The target is small ribosomal subunit protein bS20 from Bacteria, which may be shown here as a single domain.

Target sequence: MAAEAPKKKKLIKGRHASAIKRAKQAEVRSIRNRHVMSTMRNAVKSVRNAIGSKDKAAAQKALKQAVPVIDKTVSKGVIPKVRASRMVSRLTVAVASL

Starting nanobody, numbered sequentially along the chain: QVQLVESGGGLVQAGGSLRLSCAASGRVSSLYAMGWFRQAPGKEREIVGAIDLFFDDTYYADSVRGRVTISRDYAQNTVYLQMNSLKPEDTAVYYCAATNRPFNGMPKRPSDYSYWGQGTQVTVSS

The two are predicted to dock like this:
């Protein structure tokens, strides 16, 4: 029954196709969220590395670049705003203390 | 300056559970990580686990893997160590520790930590 493939899949899988679509969309969001998180983690690590090197100028530059990345992570709903605010505050204090 | 106060220690039967708490106060906004260490009589202080206060990533020593969980309460600046399936060899003084030293990764050695609590005794009877 060759005619089955497209219509049979849609009809029998009317609910399955909808579930497959929702599962695929959830996977796409998950991959995007992991990328957004990885970008934020890398930005934070750059600040930490500069702080560890005791290089205040580099740490200030890295922090300026990291803050908008952390804020974007909040905007995309990947981390809570309270967590982001604490990250920025802690990094800012650490950089200022160099 | 950061002060750490442990609580929740005590006597428990083997197979039992216990939750330790560590309340941090003072300049807590500068902390990078917090950890739990333990010291049995005649032995060196060893890590039980730690948490990165930026990402909430956790680390657990192999000797406790699968039996402990670290969690935190942001509002109260408190870190918890939930210990399950306790064994007599878990008997030790348990210390909360914290560091304001910036590291990439998880600080695992006692020398990586700047602030220490007074300790709380955990005794697991057979």
């Amino acid at each position: 029954m060759a005619a089955e493939a497209p219509k049979k899949k849609k009809l029998i899988k009317g609910r399955h196709a909808s579930a497959i679509k929702r599962a695929k969309q959830a996977e796409v969001r998950s991959i995007r969220n992991r990328h957004v998180m990885s970008t934020m983690r890398n930005a934070v690590k750059s600040v930490r590395n500069a702080i560890g090197s005791k290089d205040k100028a580099a740490a200030q530059k890295a922090l300026k670049q990291a803050v908008p990345v952390i804020d974007k992570t909040v905007s995309k709903g990947v981390i809570p705003k309270v967590r982001a605010s604490r990250m920025v505050s802690r990094l800012t204090v650490a950089v200022a203390s160099l | 300056q950061v002060q750490l106060v442990e609580s929740g220690g005590g006597l428990v039967q083997a197979g039992g559970s216990l939750r330790l708490s560590c309340a941090a106060s003072g300049r807590v906004s500068s902390l990078y990580a917090m950890g739990w260490f333990r010291q049995a009589p005649g032995k060196e202080r060893e890590i039980v686990g730690a948490i990165d206060l930026f990402f909430d990533d956790t680390y657990y020593a192999d000797s406790v893997r699968g039996r402990v969980t670290i969690s935190r309460d942001y509002a109260q600046n408190t870190v918890y160590l939930q210990m399950n399936s306790l064994k007599p060899e878990d008997t030790a003084v348990y210390y909360c520790a914290a560091t304001n030293r910036p590291f990439n990764g998880m600080p695992k050695r006692p020398s990586d930590y700047s602030y220490w609590g007074q300790g709380t005794q955990v005794t697991v009877s057979s």

The structures and the effects on binding described here were all computed by a structure prediction model, not measured, and are best read as reasonable guesses.

The first round tested p.Phe54Gly in CDR2, and the variant ranked worse than the parent sequence. Phe54 of the binder had packed against target Val44, Met87, Arg90 and Leu91, a mostly greasy patch edged by an arginine. Glycine has no side chain to fill that space, and the model no longer placed the residue with confidence. The loss of a large hydrophobic group probably explains the drop. Phe54 stayed.

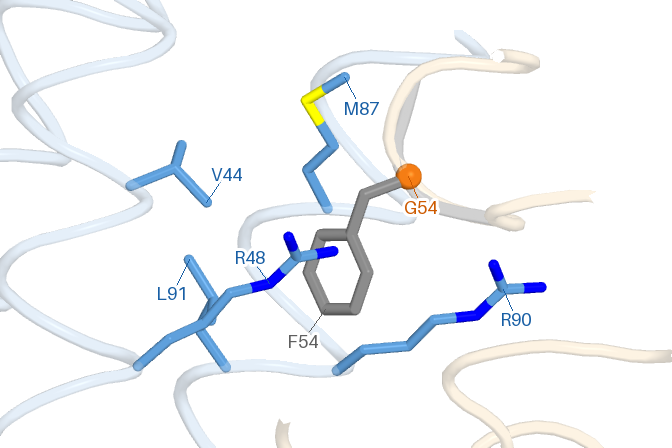
p.Phe54Gly laid onto the earlier design's pose, with the old side chain in gray, the new residue in orange and target Val44, Arg48, Met87, Arg90 and Leu91 in blue. Throughout, dashed lines are the polar contacts of just the one model drawn; the discussion ignores those that don't recur across predictions.

Next came p.Val28Thr, in CDR1. Predicted binding was essentially unchanged, so the parent sequence was kept. Val28 had made only marginal contact with target Arg90, and Thr28 did the same. The two side chains are similar in size, and swapping a methyl group for a hydroxyl probably matters little where the target is hardly touched.

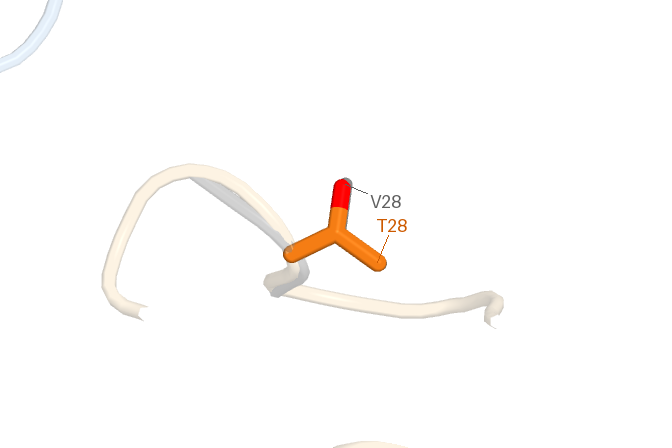
p.Val28Thr, with the old binder laid onto the new pose and no target residue close enough to be drawn.

The third round moved to CDR3 with p.Arg101Asn, which ranked about level with the parent sequence and was not carried forward. Neither Arg101 nor Asn101 held a lasting contact with the target. Elsewhere, the side chain of binder Tyr32 gained a hydrogen bond to the backbone of target Arg90, while binder Asn104 lost its hydrogen bond to target Asn49. One gain and one loss fit a neutral result, though they do not prove that the two cancelled. Removing a positive charge from the binder brought no visible benefit here, perhaps because the side chain sat away from the target.

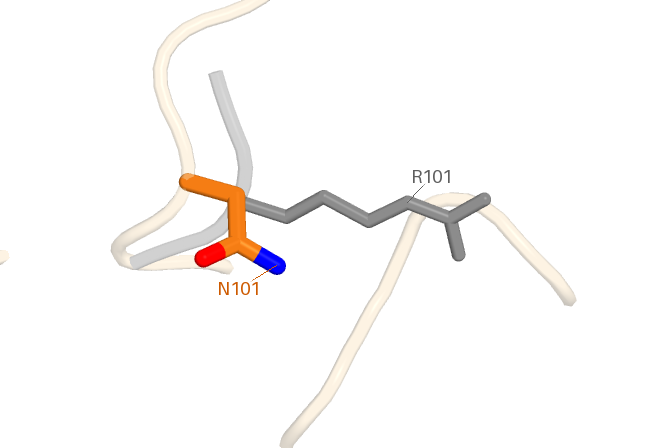
p.Arg101Asn in CDR3, where no target residue is close enough to be drawn.

In p.Tyr32Glu, a CDR1 aromatic was replaced by an acid, and predicted binding was weaker. Tyr32 had packed on target Arg48. A glutamate might be expected to pair with that arginine, but the model gave no trustworthy position for Glu32, so no such salt bridge can be claimed. The likely cost was the flat aromatic surface, which a smaller charged side chain does not replace. The parent sequence kept Tyr32.

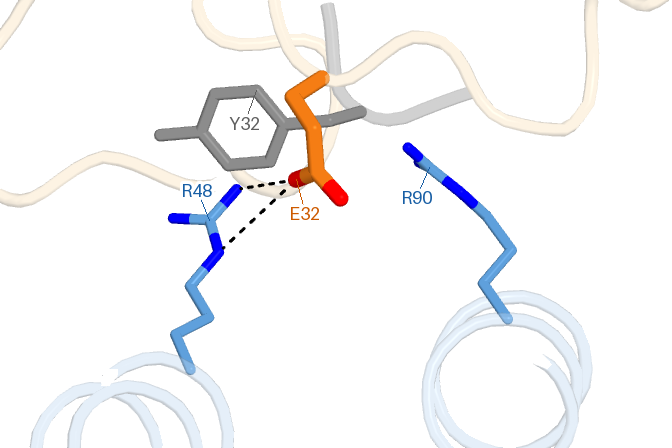
p.Tyr32Glu beside target Arg48 and Arg90.

The same position was then changed by p.Tyr32Phe, and the modelled interaction became far stronger. This mutation was carried forward. Phe32 still packed on target Arg48 and now also reached Ala94. Around it, the backbone of binder Val28 hydrogen-bonded to target Arg90, binder Leu53 packed on Arg90, and Pro102 packed on Arg48. A close approach between binder Arg72 and target Arg86, both positively charged, also disappeared. The change removes only a hydroxyl, so a plausible reading is that the site prefers an aromatic ring without that polar group.

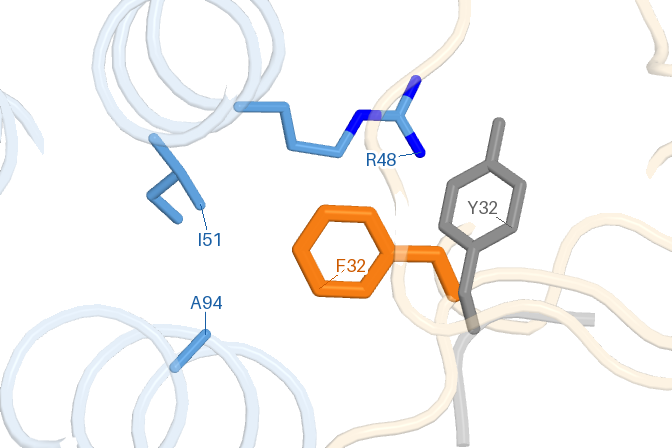
p.Tyr32Phe beside target Arg48, Ile51 and Ala94.

With Phe32 now in the parent sequence, p.Phe55Leu was tried in CDR2. It ranked about the same and was not adopted. Phe55 had packed on target Met40, Arg41, Val44 and Met87, with its backbone hydrogen-bonded to Arg83. Leu55 kept all of these except the contact with Met40. Other contacts shifted in both directions: binder Ser29 gained a hydrogen bond to target Ser97, for example, while binder Asp56 lost its salt bridge with target Arg83. Leucine is smaller than phenylalanine but still hydrophobic, which is probably why it was tolerated.

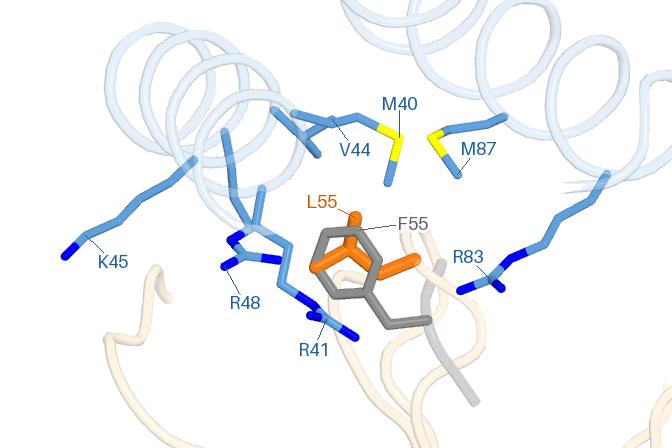
p.Phe55Leu among target Met40, Arg41, Val44, Lys45, Arg48, Arg83 and Met87.

Position 54 was revisited with p.Phe54Trp, and the result ranked worse. In this parent, Phe54 packed on target Val44, Arg48, Arg90 and Leu91, and its backbone hydrogen-bonded to Arg83. Trp54 kept the two arginines and Leu91 but lost Val44 and the backbone bond. Contacts made by binder Phe32, Leu53 and Pro102 were lost as well. Tryptophan is aromatic but bulkier, so the pocket may simply be too tight for it. Phe54 was retained.

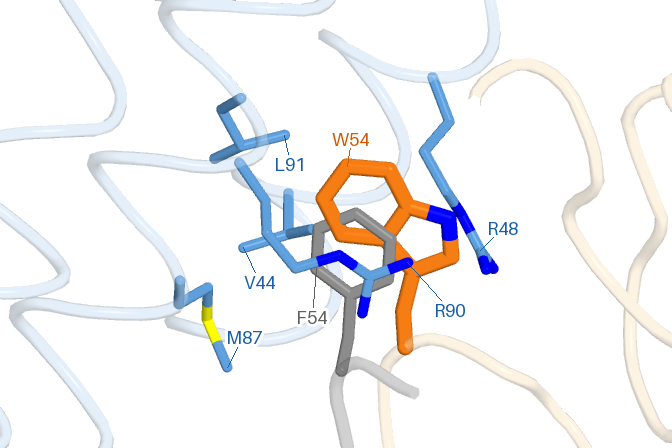
p.Phe54Trp beside target Val44, Arg48, Met87, Arg90 and Leu91.

For p.Leu53Tyr, the neighboring CDR2 position, predicted binding was weaker. Leu53 had packed on target Arg90, and Tyr53 did so too, so the direct contact does not account for the loss. What vanished was the packing of binder Phe32 on target Arg48. The larger tyrosine may have disturbed its surroundings, but the contacts only hint at this. Leu53 stayed in the parent sequence.

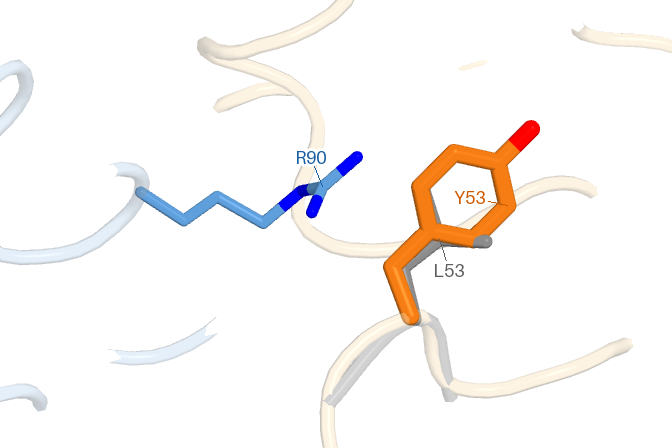
p.Leu53Tyr beside target Arg90.

The following round replaced a CDR2 acid through p.Asp52Ser, and the variant ranked far worse. Asp52 had formed a salt bridge with target Arg48. Serine is polar but uncharged, so it cannot restore that pairing, and its position was not confidently modelled. Loss of the negative charge opposite an arginine is the probable reason. The parent sequence kept Asp52.

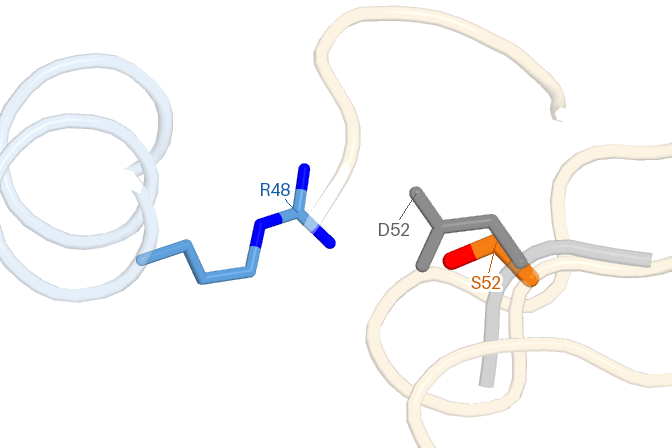
p.Asp52Ser laid onto the earlier design's pose, beside target Arg48.

Another acid in CDR2 was removed by p.Asp57Tyr, and the modelled interaction became far weaker. Asp57 had paired with target Arg41 in a salt bridge, whereas Tyr57 found no stable partner on the target. The backbone bond from binder Val28 to target Arg90 was lost, as was the packing of binder Phe32 on Ala94; binder Leu53 exchanged its packing on Arg90 for a backbone hydrogen bond to the same residue. An aromatic ring carries no charge to offer Arg41, which probably cost the most. Asp57 was kept.

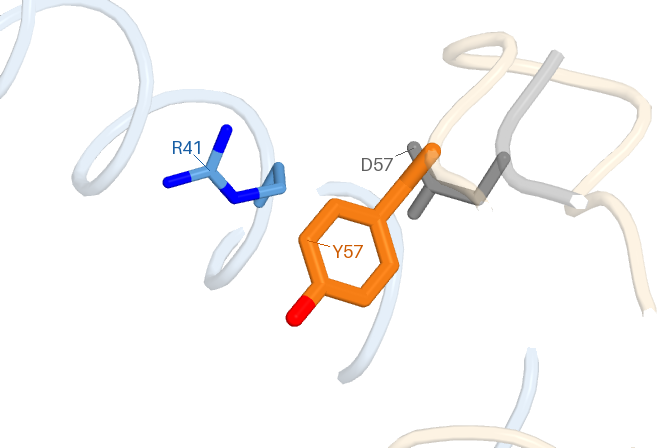
p.Asp57Tyr beside target Arg41.

A subtler change, p.Asp57Glu, preserved the charge at that position, yet it too ranked far worse. Glu57 still formed the salt bridge with target Arg41. The losses lay elsewhere: binder Asp56 no longer paired with target Arg83, the Val28 backbone bond was gone, and binder Arg72 came close to the like-charged Arg86. Glutamate is longer than aspartate, and that extra length may have shifted the loop. Charge alone was evidently not enough in the model, and the parent sequence stood.

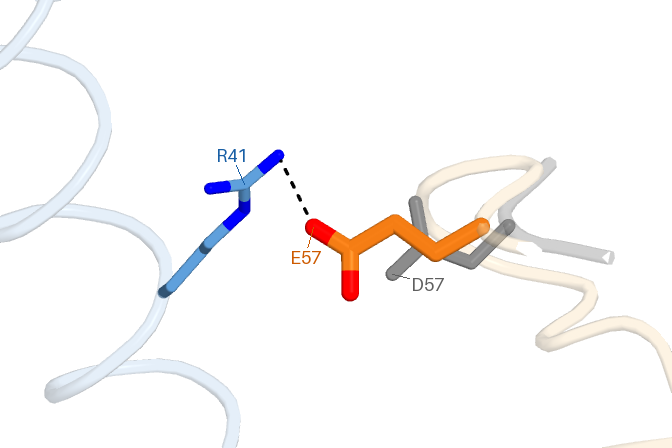
p.Asp57Glu beside target Arg41.

Phe55 was tested again with p.Phe55His, and predicted binding was far weaker. Where Phe55 had packed against target Met40, Arg41, Val44 and Met87, no dependable placement was found for His55. Histidine has a ring, but a smaller and more polar one, poorly matched to a largely hydrophobic patch and possibly unwelcome beside arginines if it becomes protonated. Phe55 remained.

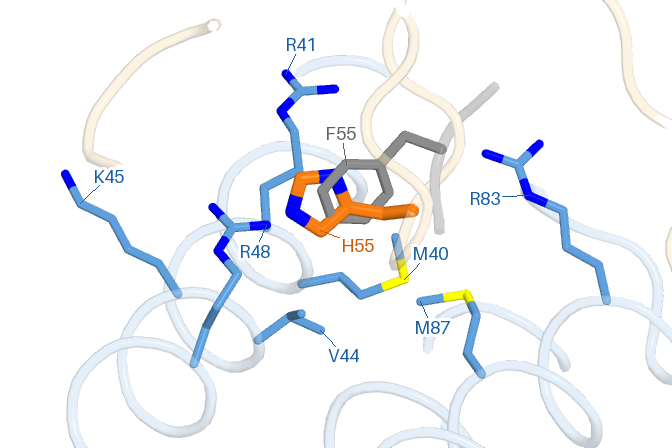
p.Phe55His among target Met40, Arg41, Val44, Lys45, Arg48, Arg83 and Met87.

Then p.Phe55Arg placed a full positive charge at the same spot, and the variant ranked far worse. Its side chain could not be positioned with confidence, so the old packing cannot be assumed to survive. This part of the target already carries Arg41, Lys45, Arg48 and Arg83, and repulsion between like charges is the likeliest explanation. The mutation was dropped.

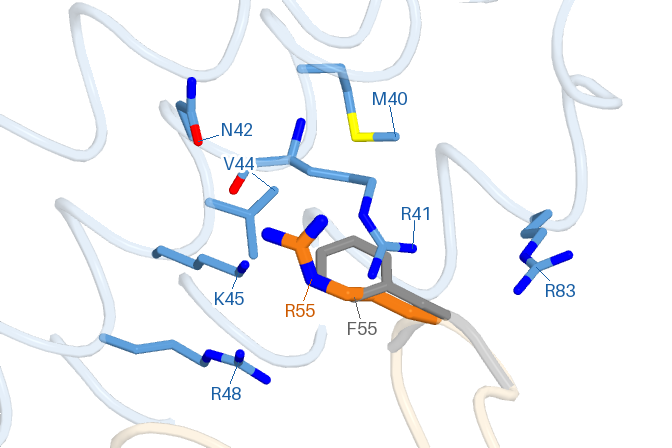
p.Phe55Arg laid onto the earlier design's pose, among target Met40, Arg41, Asn42, Val44, Lys45, Arg48 and Arg83.

With p.Phe55Gly, the side chain at position 55 was removed altogether, and the modelled interaction was again far weaker. Gly55 had no reliable modelled position. Unlike leucine, glycine offers nothing hydrophobic to cover target Met40, Val44 and Met87, which probably accounts for the drop. The parent sequence still carried Phe55.

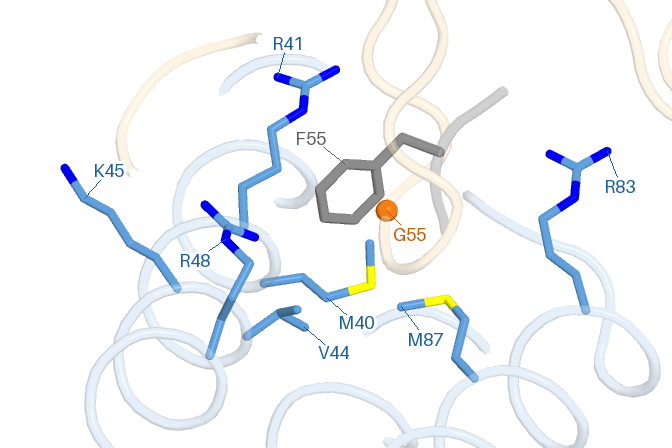
p.Phe55Gly among target Met40, Arg41, Val44, Lys45, Arg48, Arg83 and Met87.

The next round returned to position 57 with p.Asp57Gly, which ranked far worse. Glycine cannot form the salt bridge that Asp57 made with target Arg41, and the model was unsure where the residue sat. The missing negative charge is the simplest explanation, and Asp57 was kept.

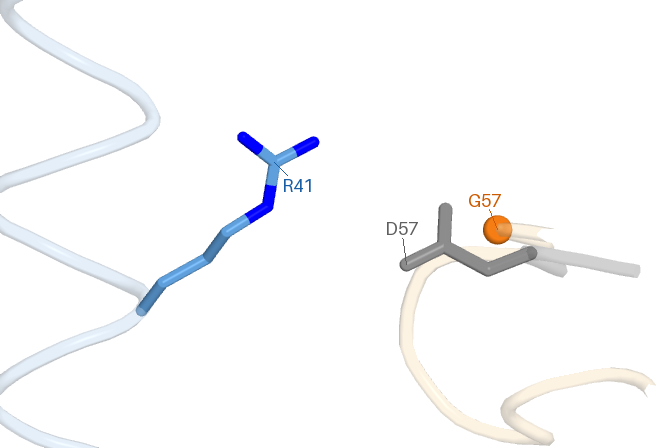
p.Asp57Gly beside target Arg41.

In CDR3, p.Asn104Pro gave weaker predicted binding. Contact with target Asn49 was slight both before and after, so it explains little. The changes appeared at a distance: the Val28 backbone bond to target Arg90, the packing of binder Leu53 on Arg90 and that of binder Tyr74 on Arg86 were all lost. Proline is rigid and may have altered the loop's shape, though this is only a guess. Asn104 stayed.

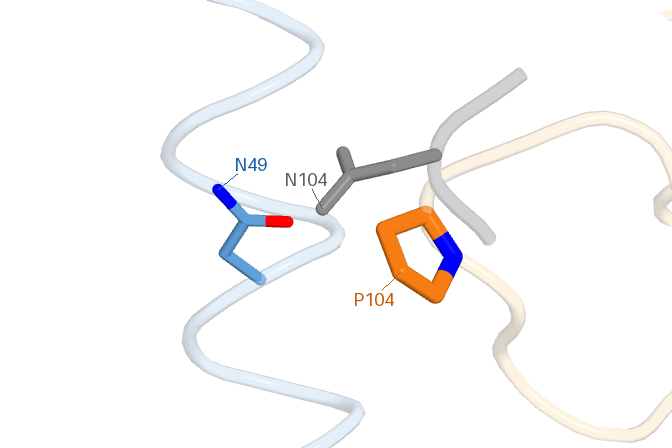
p.Asn104Pro beside target Asn49.

Attention then turned to CDR1 with p.Leu31Ile, and the variant ranked far better, becoming the new parent sequence. The backbone of residue 31 hydrogen-bonded to target Arg90 before and after. Binder Ser29 gained packing on Arg90, and Phe32 exchanged Ala94 for Ile51 while still packing on Arg48. Leu53 swapped packing on Arg90 for a backbone hydrogen bond, and Pro102 lost its contact with Arg48. Such a mixed exchange does not clearly explain so large a gain. Isoleucine is as hydrophobic as leucine but branches nearer the backbone, which may favor a better loop shape.

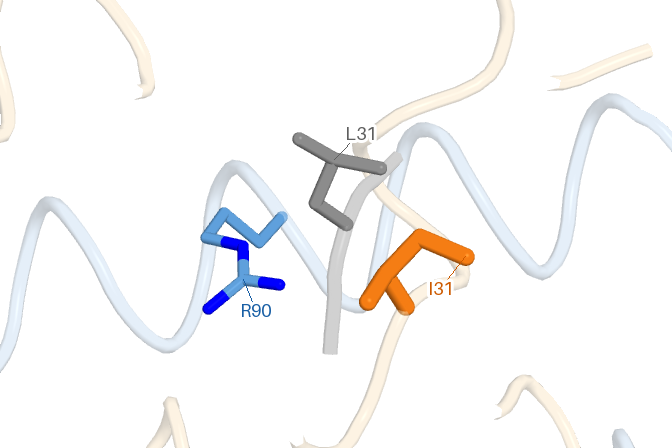
p.Leu31Ile beside target Arg90.

With Ile31 in place, p.Phe32Tyr put the original tyrosine back, and predicted binding became far weaker. Phe32 had packed on target Arg48 and Ile51; Tyr32 made only light contact with Ile51 and Ala94. The backbone bond from binder Leu53 to target Arg90 also went. The added hydroxyl again appears to suit this site poorly, in line with the gain seen when it was removed. Phe32 was kept.

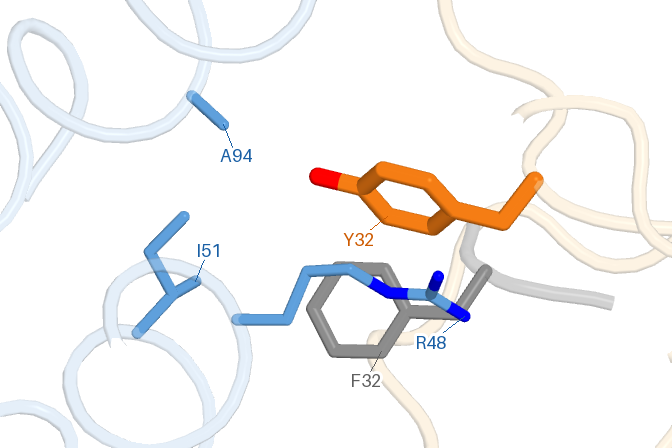
p.Phe32Tyr beside target Arg48, Ile51 and Ala94.

The best design overall therefore combines p.Leu31Ile/p.Tyr32Phe, and its predicted binding is far stronger than that of the starting nanobody: QVQLVESGGGLVQAGGSLRLSCAASGRVSSIFAMGWFRQAPGKEREIVGAIDLFFDDTYYADSVRGRVTISRDYAQNTVYLQMNSLKPEDTAVYYCAATNRPFNGMPKRPSDYSYWGQGTQVTVSS

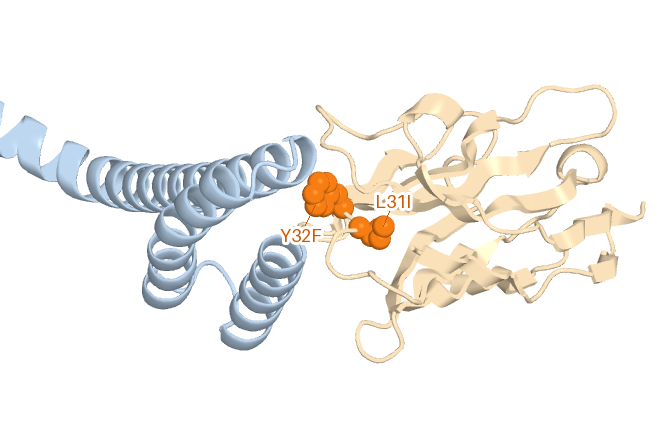
The whole final complex, with the target in pale blue, the binder in pale orange and the side chains that differ from the start as orange spheres.

The predictions favor a binder that offers this target two things: hydrophobic side chains for the patches between its arginines, and aspartates for the arginines themselves. At position 32, phenylalanine is preferred; tyrosine and glutamate both did less well. Position 54 also favors phenylalanine, since glycine left too little and tryptophan seemed too much. Position 55 needs a hydrophobic side chain: phenylalanine and leucine ranked alike, while histidine, arginine and glycine were heavily penalized. Isoleucine is favored at 31, for reasons the contacts leave open, and leucine outranked tyrosine at 53.

Among the charged positions, Asp52 faces target Arg48 and Asp57 faces target Arg41. Losing the charge at either was costly, and at 57 even glutamate failed, so length seems to matter as well as sign. Positions 28 and 101 tolerated the single change each received, while proline is best avoided at 104. Extra positive charge facing this arginine-rich surface is a poor bet, as arginine at 55 suggested. Binder Arg72 still lies near target Arg90 in the final model, but no round changed it, so whether replacing it would help remains an open question.